User: How can a small helical protein cover a patch of oily and aromatic side chains while satisfying the charged groups around it? The target is a YfiR family protein from Pseudomonadota, and the binder is a 64-residue minibinder.

Target: MINRFSPSACLIRITAWAAAALSCAGIACGAEAQTDGLSNSAEYITGFVHYVHWQGEDRLPAWTVCIVGDVPVEQDRVYAGRIVRGKPFAIHRIDAEAALNNCQVLDLSAADAATTDKLLARVRRQPILAVGSGSGFCTAGGQICLHLGGAPAAEQQKFEVNISAMREAALVVSSRLLTLGSSRTAGKDTP

Starting binder: MELTAEELYEIFRYLARRGLITLDEFEELKDYVMEQIEDPEERRLYREKFDFLRFEFLVRNGRQ

The two are predicted to dock like this:
Amino acid sequence: MINRFSPSACLIRITAWAAAALSCAGIACGAEAQTDGLSNSAEYITGFVHYVHWQGEDRLPAWTVCIVGDVPVEQDRVYAGRIVRGKPFAIHRIDAEAALNNCQVLDLSAADAATTDKLLARVRRQPILAVGSGSGFCTAGGQICLHLGGAPAAEQQKFEVNISAMREAALVVSSRLLTLGSSRTAGKDTP
Amino acid sequence: MELTAEELYEIFRYLARRGLITLDEFEELKDYVMEQIEDPEERRLYREKFDFLRFEFLVRNGRQ
């Protein structure tokens, strides 16, 4: 019991941080944020579901995430115990021929290009959040494309939201997600 | 001065959204707030709120 934190000491530290933040609010504080960002698709998907709404979602028992390709199984623990709007996640590892109508999210981040194109054609205009890797995924009509792998450029966004694809799927996306990543519309980013 | 869980959460939200704390500091403050919540339903609500805020923090403040 000797190593237990004092509640008073913790409260003093919180209060001091709040006061320091207020003091710096009108002046740029120069410290750069640490680089420990999100590293896998599961961490992004659990976050995205906070910002995306499916029509009729109140009736869903869980957020079903369908996974195609070799996404590491150890990532499944990211979903364990996670609750969003009162619902847990359910993980379905499926092949490219499986039915998709129970999926709220389709993780294609580890799928090859041919499988990705086939599945994107199959989910077109269905209320399924397709998540893949690379800007070509968004160009192909996917809803969110991830930029995994940590490019060194300071201004590279970690994901991009395809607004046209979201609208076609009748998915409602919070504007806050658009400010956290980048976004495109068909007319804006199409030559 | 004593702050409620809601008041502490709003201060953390402000600090986290502006990048004024580190990830380690965020986790420490979250644990302190969660320890103050005795009601199981309220605890589950704040766990979801902190999970959401953690996502925003890492996306906004992580460098590539």

Advisor: It has to match both shape and charge, here mainly through its third helix. Every structure and change in binding described is computed, not measured. Substitutions are always in the binder, and each design is compared with the template, the best so far.

User: How would binding shift with L20E/E25Q/E48R? Only E48 has steady contacts, with target I83, V84 and the R85 backbone.

Advisor: It would probably not shift. The binder sits differently, with R48 hydrogen-bonding to the target's T179 backbone and Q25 grazing target W17. New contacts may offset lost ones.

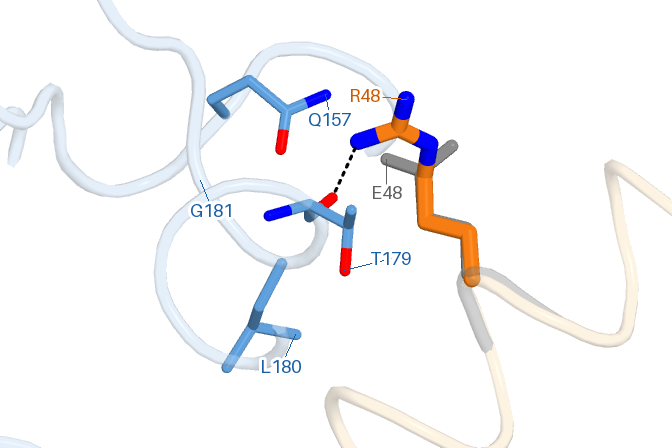
E48R near target T179 and L180, with the old binder overlaid on the new pose (old side chain gray, new orange, target blue). Each close-up shows one of several predicted models, with close polar atoms joined by dashes; a bond that most other predictions lack is treated as absent in the text.

User: Is F12R/F55Y a stronger or weaker candidate? F12 has no steady contact, while F55, in helix 3, nestles among target L38, Y44, G47, F48 and Y51.

Advisor: Far weaker, the prediction says, with no reliable pose. The hydroxyl may suit that oily pocket poorly, though R12 could also disturb the binder's fold.

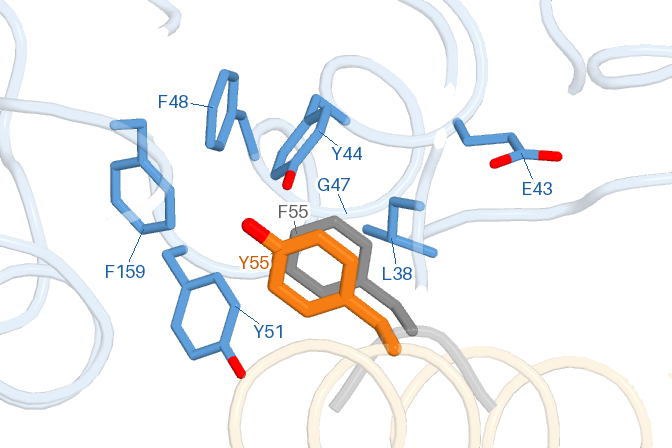
F55Y among target Y44, F48 and Y51.

User: Is R17Q/L29W/E56F a downgrade? R17 lies near the like-charged target R176, and L29 touches target I14. E56 hydrogen-bonds to target Y51, contacts L180 and forms a salt bridge with R176.

Advisor: Yes, a predicted downgrade, and the binder's placement becomes uncertain. Phenylalanine can make neither of E56's polar bonds, which is one plausible cause.

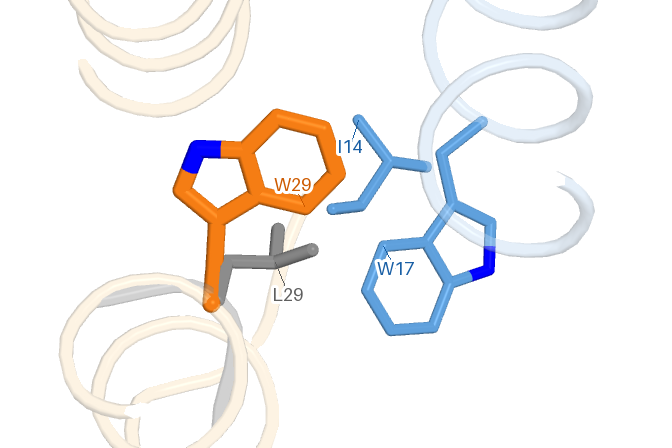
L29W, overlaid on the earlier pose, near target I14 and W17.

User: Does M1L/E48F/F55L/R63N reduce affinity? E48 holds the target's I83 loop, F55 fills the pocket, R63 brushes target Q34, T35 and K158, and M1 is free.

Advisor: Yes, predicted affinity falls, and no dependable pose emerges. Leucine may underfill the pocket, and F48 in the binder cannot hydrogen-bond through its side chain.

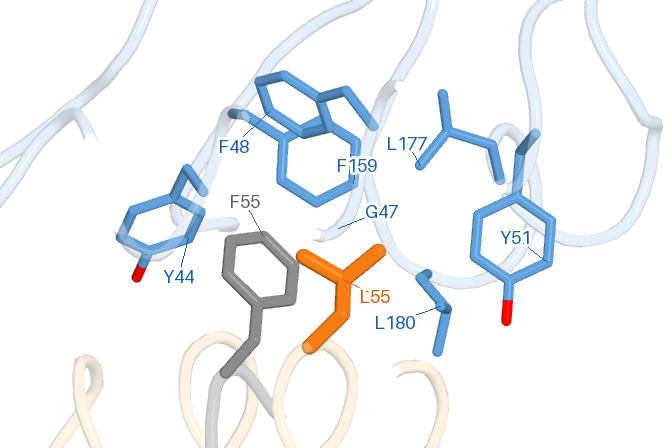
F55L among target Y44, F48 and Y51.

User: What would L20F/L29M/R63Q do? L20 is free, L29 meets target I14, and R63 makes only glancing contacts.

Advisor: Binding would probably stay level. The pose shifts, M29 has no steady partner, and Q63 skims target K158, so the I14 contact looks dispensable.

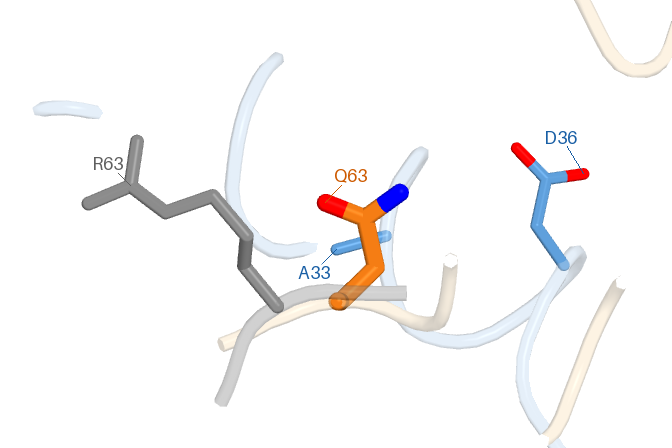
R63Q near target A33 and D36, with the old binder overlaid.

User: Is L29Y/E48Q/F55T/N61I stronger or weaker? The first three positions contact target I14, the I83 loop and the pocket, respectively, while N61 is free.

Advisor: Much weaker, by prediction, with no convincing placement. Small, polar threonine would probably leave the pocket largely empty, although the other substitutions may contribute.

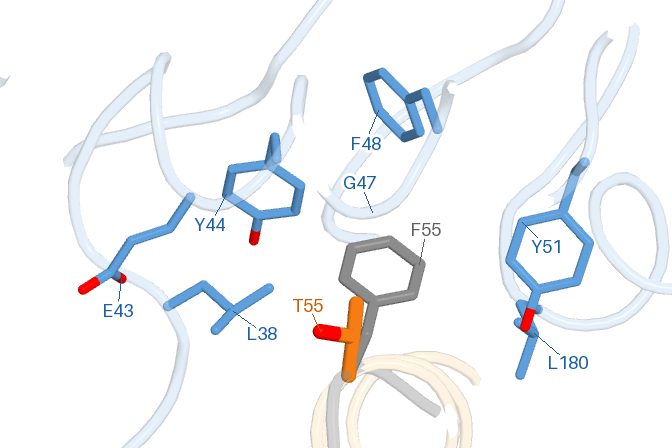
F55T, overlaid on the earlier pose, among target Y44, F48 and Y51.

User: Should F12W/E56W/Q64N count as a downgrade? F12 is free, E56 bonds to target Y51 and R176, and Q64 grazes target A154.

Advisor: Yes, a modelled downgrade, without a trustworthy pose. Again an aromatic ring replaces E56, suggesting that its carboxylate matters.

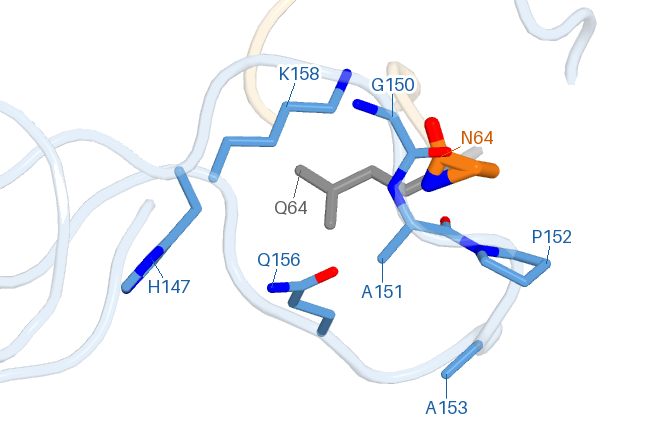
Q64N, overlaid on the earlier pose, near target P152, A153 and K158.

User: Does R47K/F52A reduce affinity? Both are in helix 3, where R47 has no steady contact and F52 lies against target H50 and Y51.

Advisor: No, predicted affinity rises greatly, and this becomes the template. A52 still touches H50, and its backbone hydrogen-bonds to Y51. The pose shifts and E56 now also packs against target R176, while K47 stays free. Removing the bulky ring may let the helix settle closer, though neither substitution is tested alone.

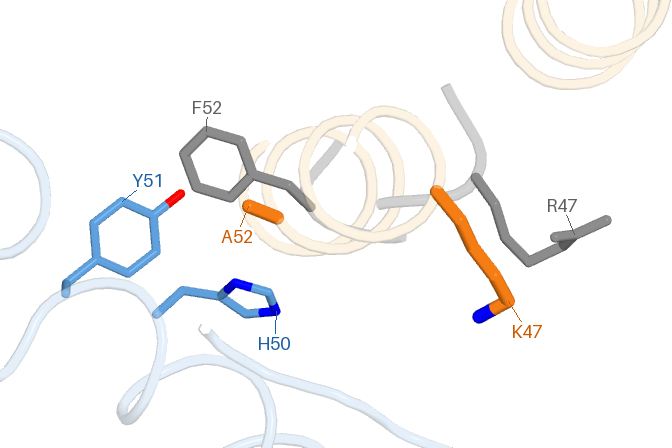
F52A and R47K, with target H50 and Y51.

User: How would binding change with L3F/E48Q/R60Q? L3 and R60 now lack steady partners, and E48 contacts target I83, V84 and the R85 and G86 backbone.

Advisor: It would probably strengthen, so all three carry forward. Q48 keeps I83 and both backbone bonds, Q60 reaches target L180, and F3 brushes target R4 and C10. In the shifted pose, L29 gains target W17, F55 gains L177, and V59's backbone bonds to K158. Removing a positive charge at 60, near target R176, may help.

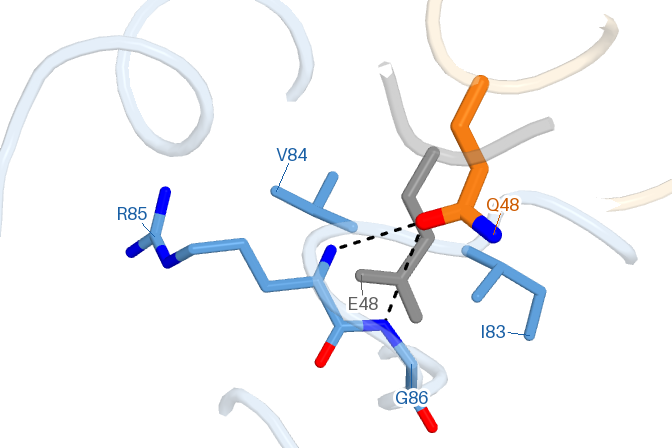
E48Q beside target I83, V84, R85 and G86.

User: Is A5I/Y32W stronger or weaker? A5 is free, and Y32, in helix 2, rests on target R13.

Advisor: Neither; the predictions are equivalent. Neither new residue has a steady partner, while R63 gains a salt bridge with target D36, perhaps compensating.

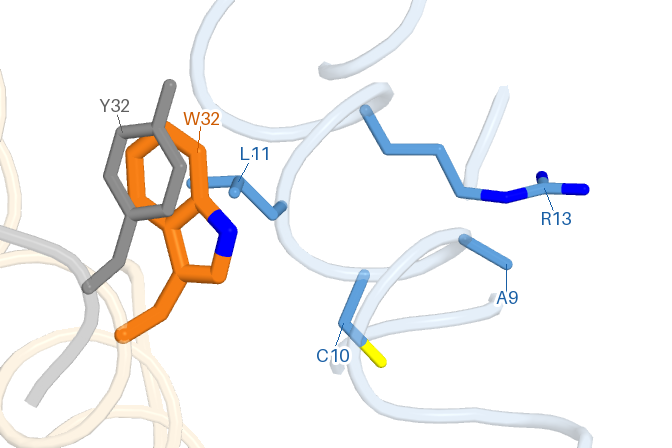
Y32W near target C10 and R13.

User: Is E42Y/F55M a step down? E42 is free, and F55 occupies the pocket, now including target L177.

Advisor: Yes, a large predicted one. In a different pose, Y42 touches target A9 and C10. M55 stays in the pocket, trading L38 and L177 for F159 and L180. A flexible chain may fit aromatic walls less well than a flat ring.

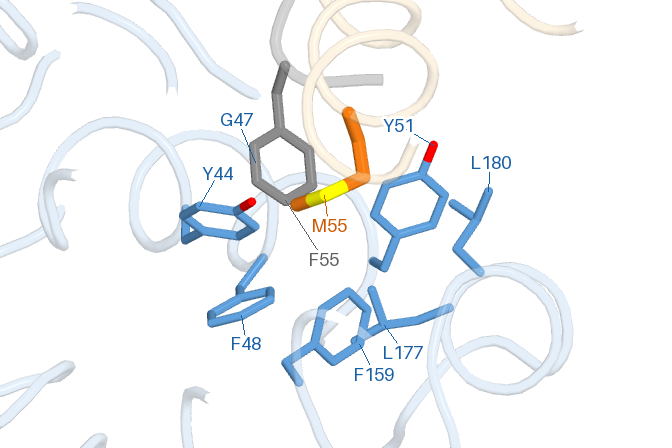
M55 replacing F55 among target Y44, F48, Y51 and F159.

User: Does Y9F/E10R/L23Y/R44Q lower affinity? Only L23 touches anything, and that is a faint contact with target T35.

Advisor: No, computed affinity rises, making this the template. Q44, in helix 3, packs against target I83, and the other three have no steady contacts. The pose shifts, and L29, G62 and R63 lose their holds on target W17, K158 and Q34. A neutral residue may suit the arginine-rich I83 loop better, but the contacts explain the gain only partly.

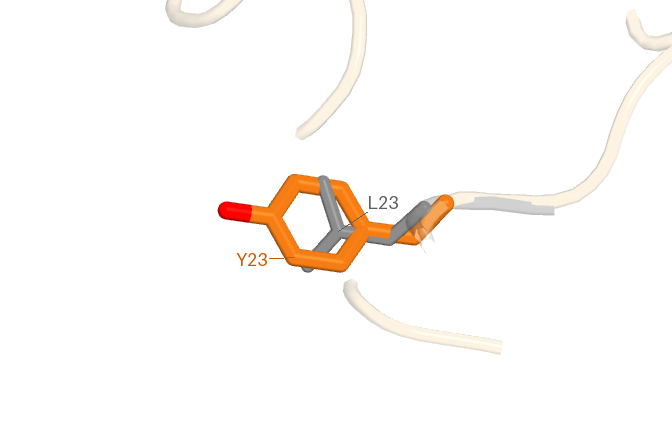
L23Y, with the old binder overlaid and no target residue close enough to draw.

User: How would F3Y/E28I/Y32W/E38D shift binding? F3 grazes target R4 and F5, E28 grazes target R13 and W17, Y32 now lies on F5, and E38 is free.

Advisor: Probably very little. Y3 contacts target F5 and C10, W32 keeps F5, and I28 loses touch. M1 and R63 gain target P7 and Q34, but such peripheral contacts seem to add little.

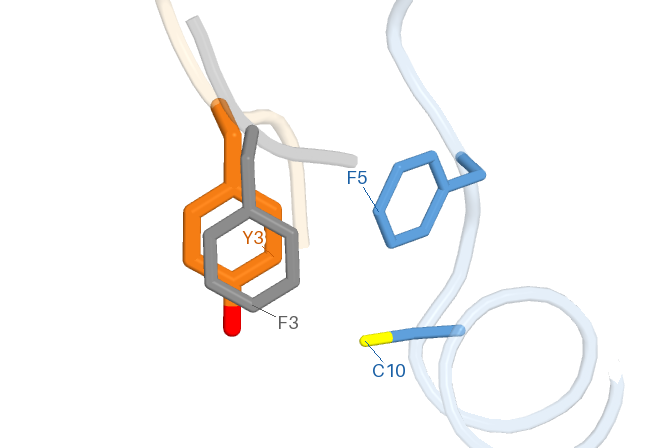
F3Y beside target F5 and C10, with the old binder overlaid.

User: Is Q36N/Q64R stronger or weaker? Q36, in helix 2, leans on target F5, and Q64 is free.

Advisor: Neither, according to the prediction. The shorter N36 still reaches F5 and R64 skims target T35. E28 and Y32 gain target W17 and C10, to no evident benefit.

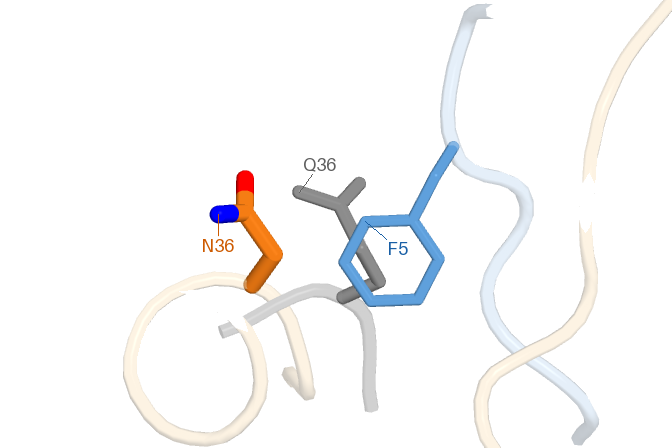
Q36N beside target F5.

User: Is E41D/F57Y a downgrade? Both sit in helix 3 without steady target contacts.

Advisor: No, it is predicted to be a lateral move. Both remain unengaged, which probably explains it, although R63 gains a salt bridge with target E43.

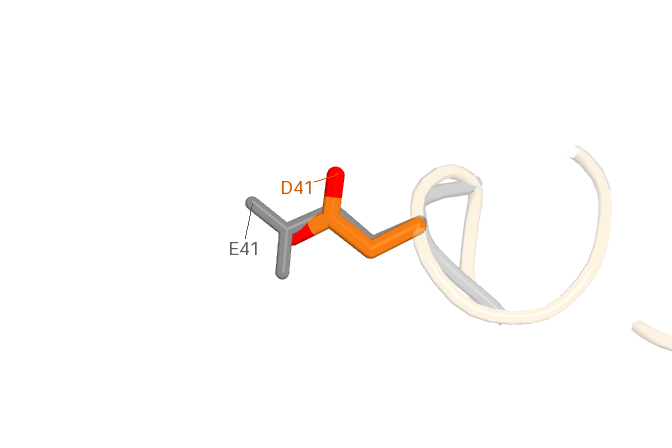
E41D, with no target residue close enough to draw.

User: Does D31N/Q36N reduce affinity? D31 is free, and Q36 meets target F5.

Advisor: No, predicted affinity holds. The pose shifts and neither asparagine has a steady partner, so that F5 contact appears expendable.

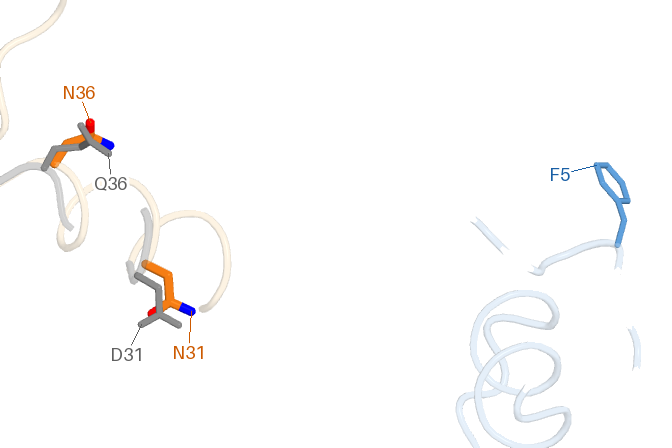
Q36N and D31N, with target F5.

User: How would binding respond to E6R/Q36N? E6, in helix 1, is free, and Q36 touches target F5.

Advisor: It would probably not change. N36 again lets go of F5, and the charge reversal at 6 likely matters little because R6 has no partner.

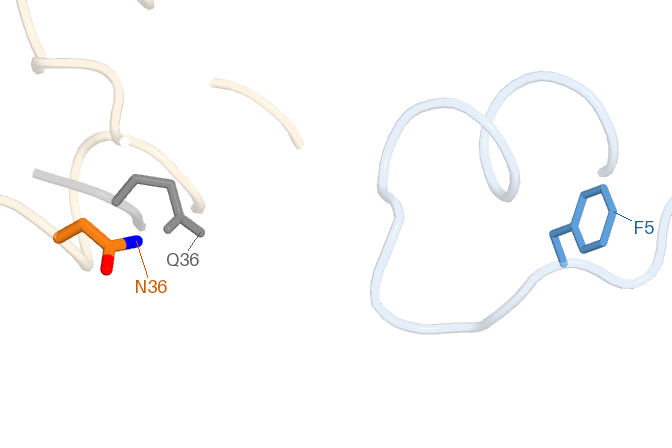
Q36N near target F5.

User: Is Q36E/I37L/Q44M/R63A stronger or weaker? Q36 contacts target F5, Q44 contacts target I83, R63 brushes target T35 and G37, and I37 is free.

Advisor: Weaker, the prediction suggests. E36 and M44 lose their contacts, while A63 meets target D36. Since position 36 can give up F5 harmlessly, losing I83 is the likelier cause, though it is not isolated.

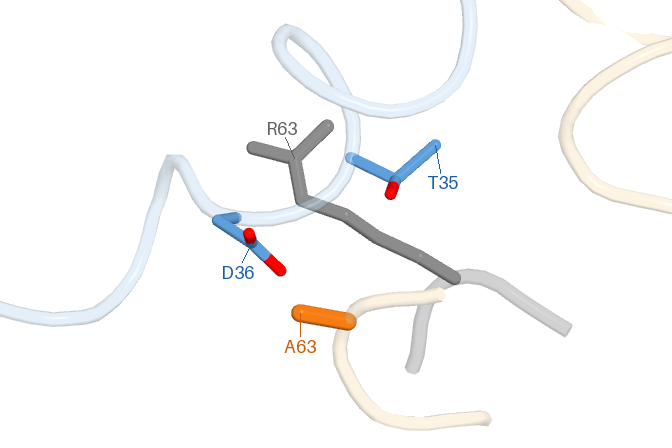
R63A near target T35 and D36, with the old binder overlaid.

User: Which design is best overall, and what does this target want?

Advisor: The best carries L3F/Y9F/E10R/L23Y/R44Q/R47K/E48Q/F52A/R60Q. It is predicted to bind far better than the start, with a confidently modelled interface.

Final binder: MEFTAEELFRIFRYLARRGLITYDEFEELKDYVMEQIEDPEERQLYKQKFDALRFEFLVQNGRQ

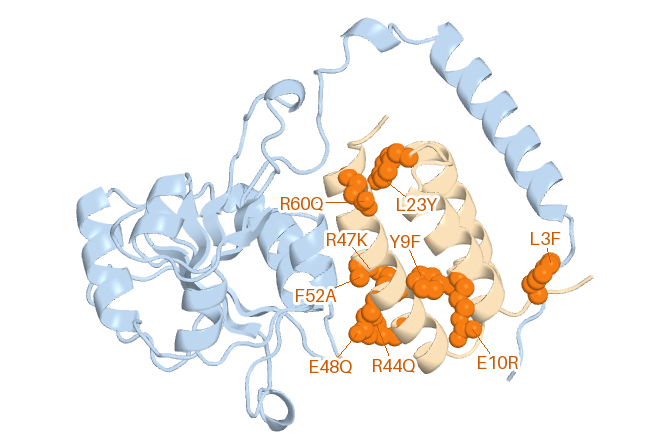
The final complex, with the target pale blue, the binder pale orange and changed side chains as orange spheres.

The predictions favor an interface carried by helix 3, with phenylalanine at 55 in the pocket lined by target Y44, G47, F48 and Y51. Beside it, L58 and V59 cover target L38, F159 and L180. They favor a small residue at 52 against target H50 and Y51, and acids at 51 and 56 paired with target R82 and R176. Neutral glutamines suit 44 and 48 along the I83 loop, and 60, which hydrogen-bonds to R176.

They argue against replacing F55 with tyrosine, leucine, threonine or methionine, or E56 with an aromatic residue, although each of these comes with other substitutions. Extra contacts with the target's N-terminal stretch or from the binder's tail bring little predicted gain.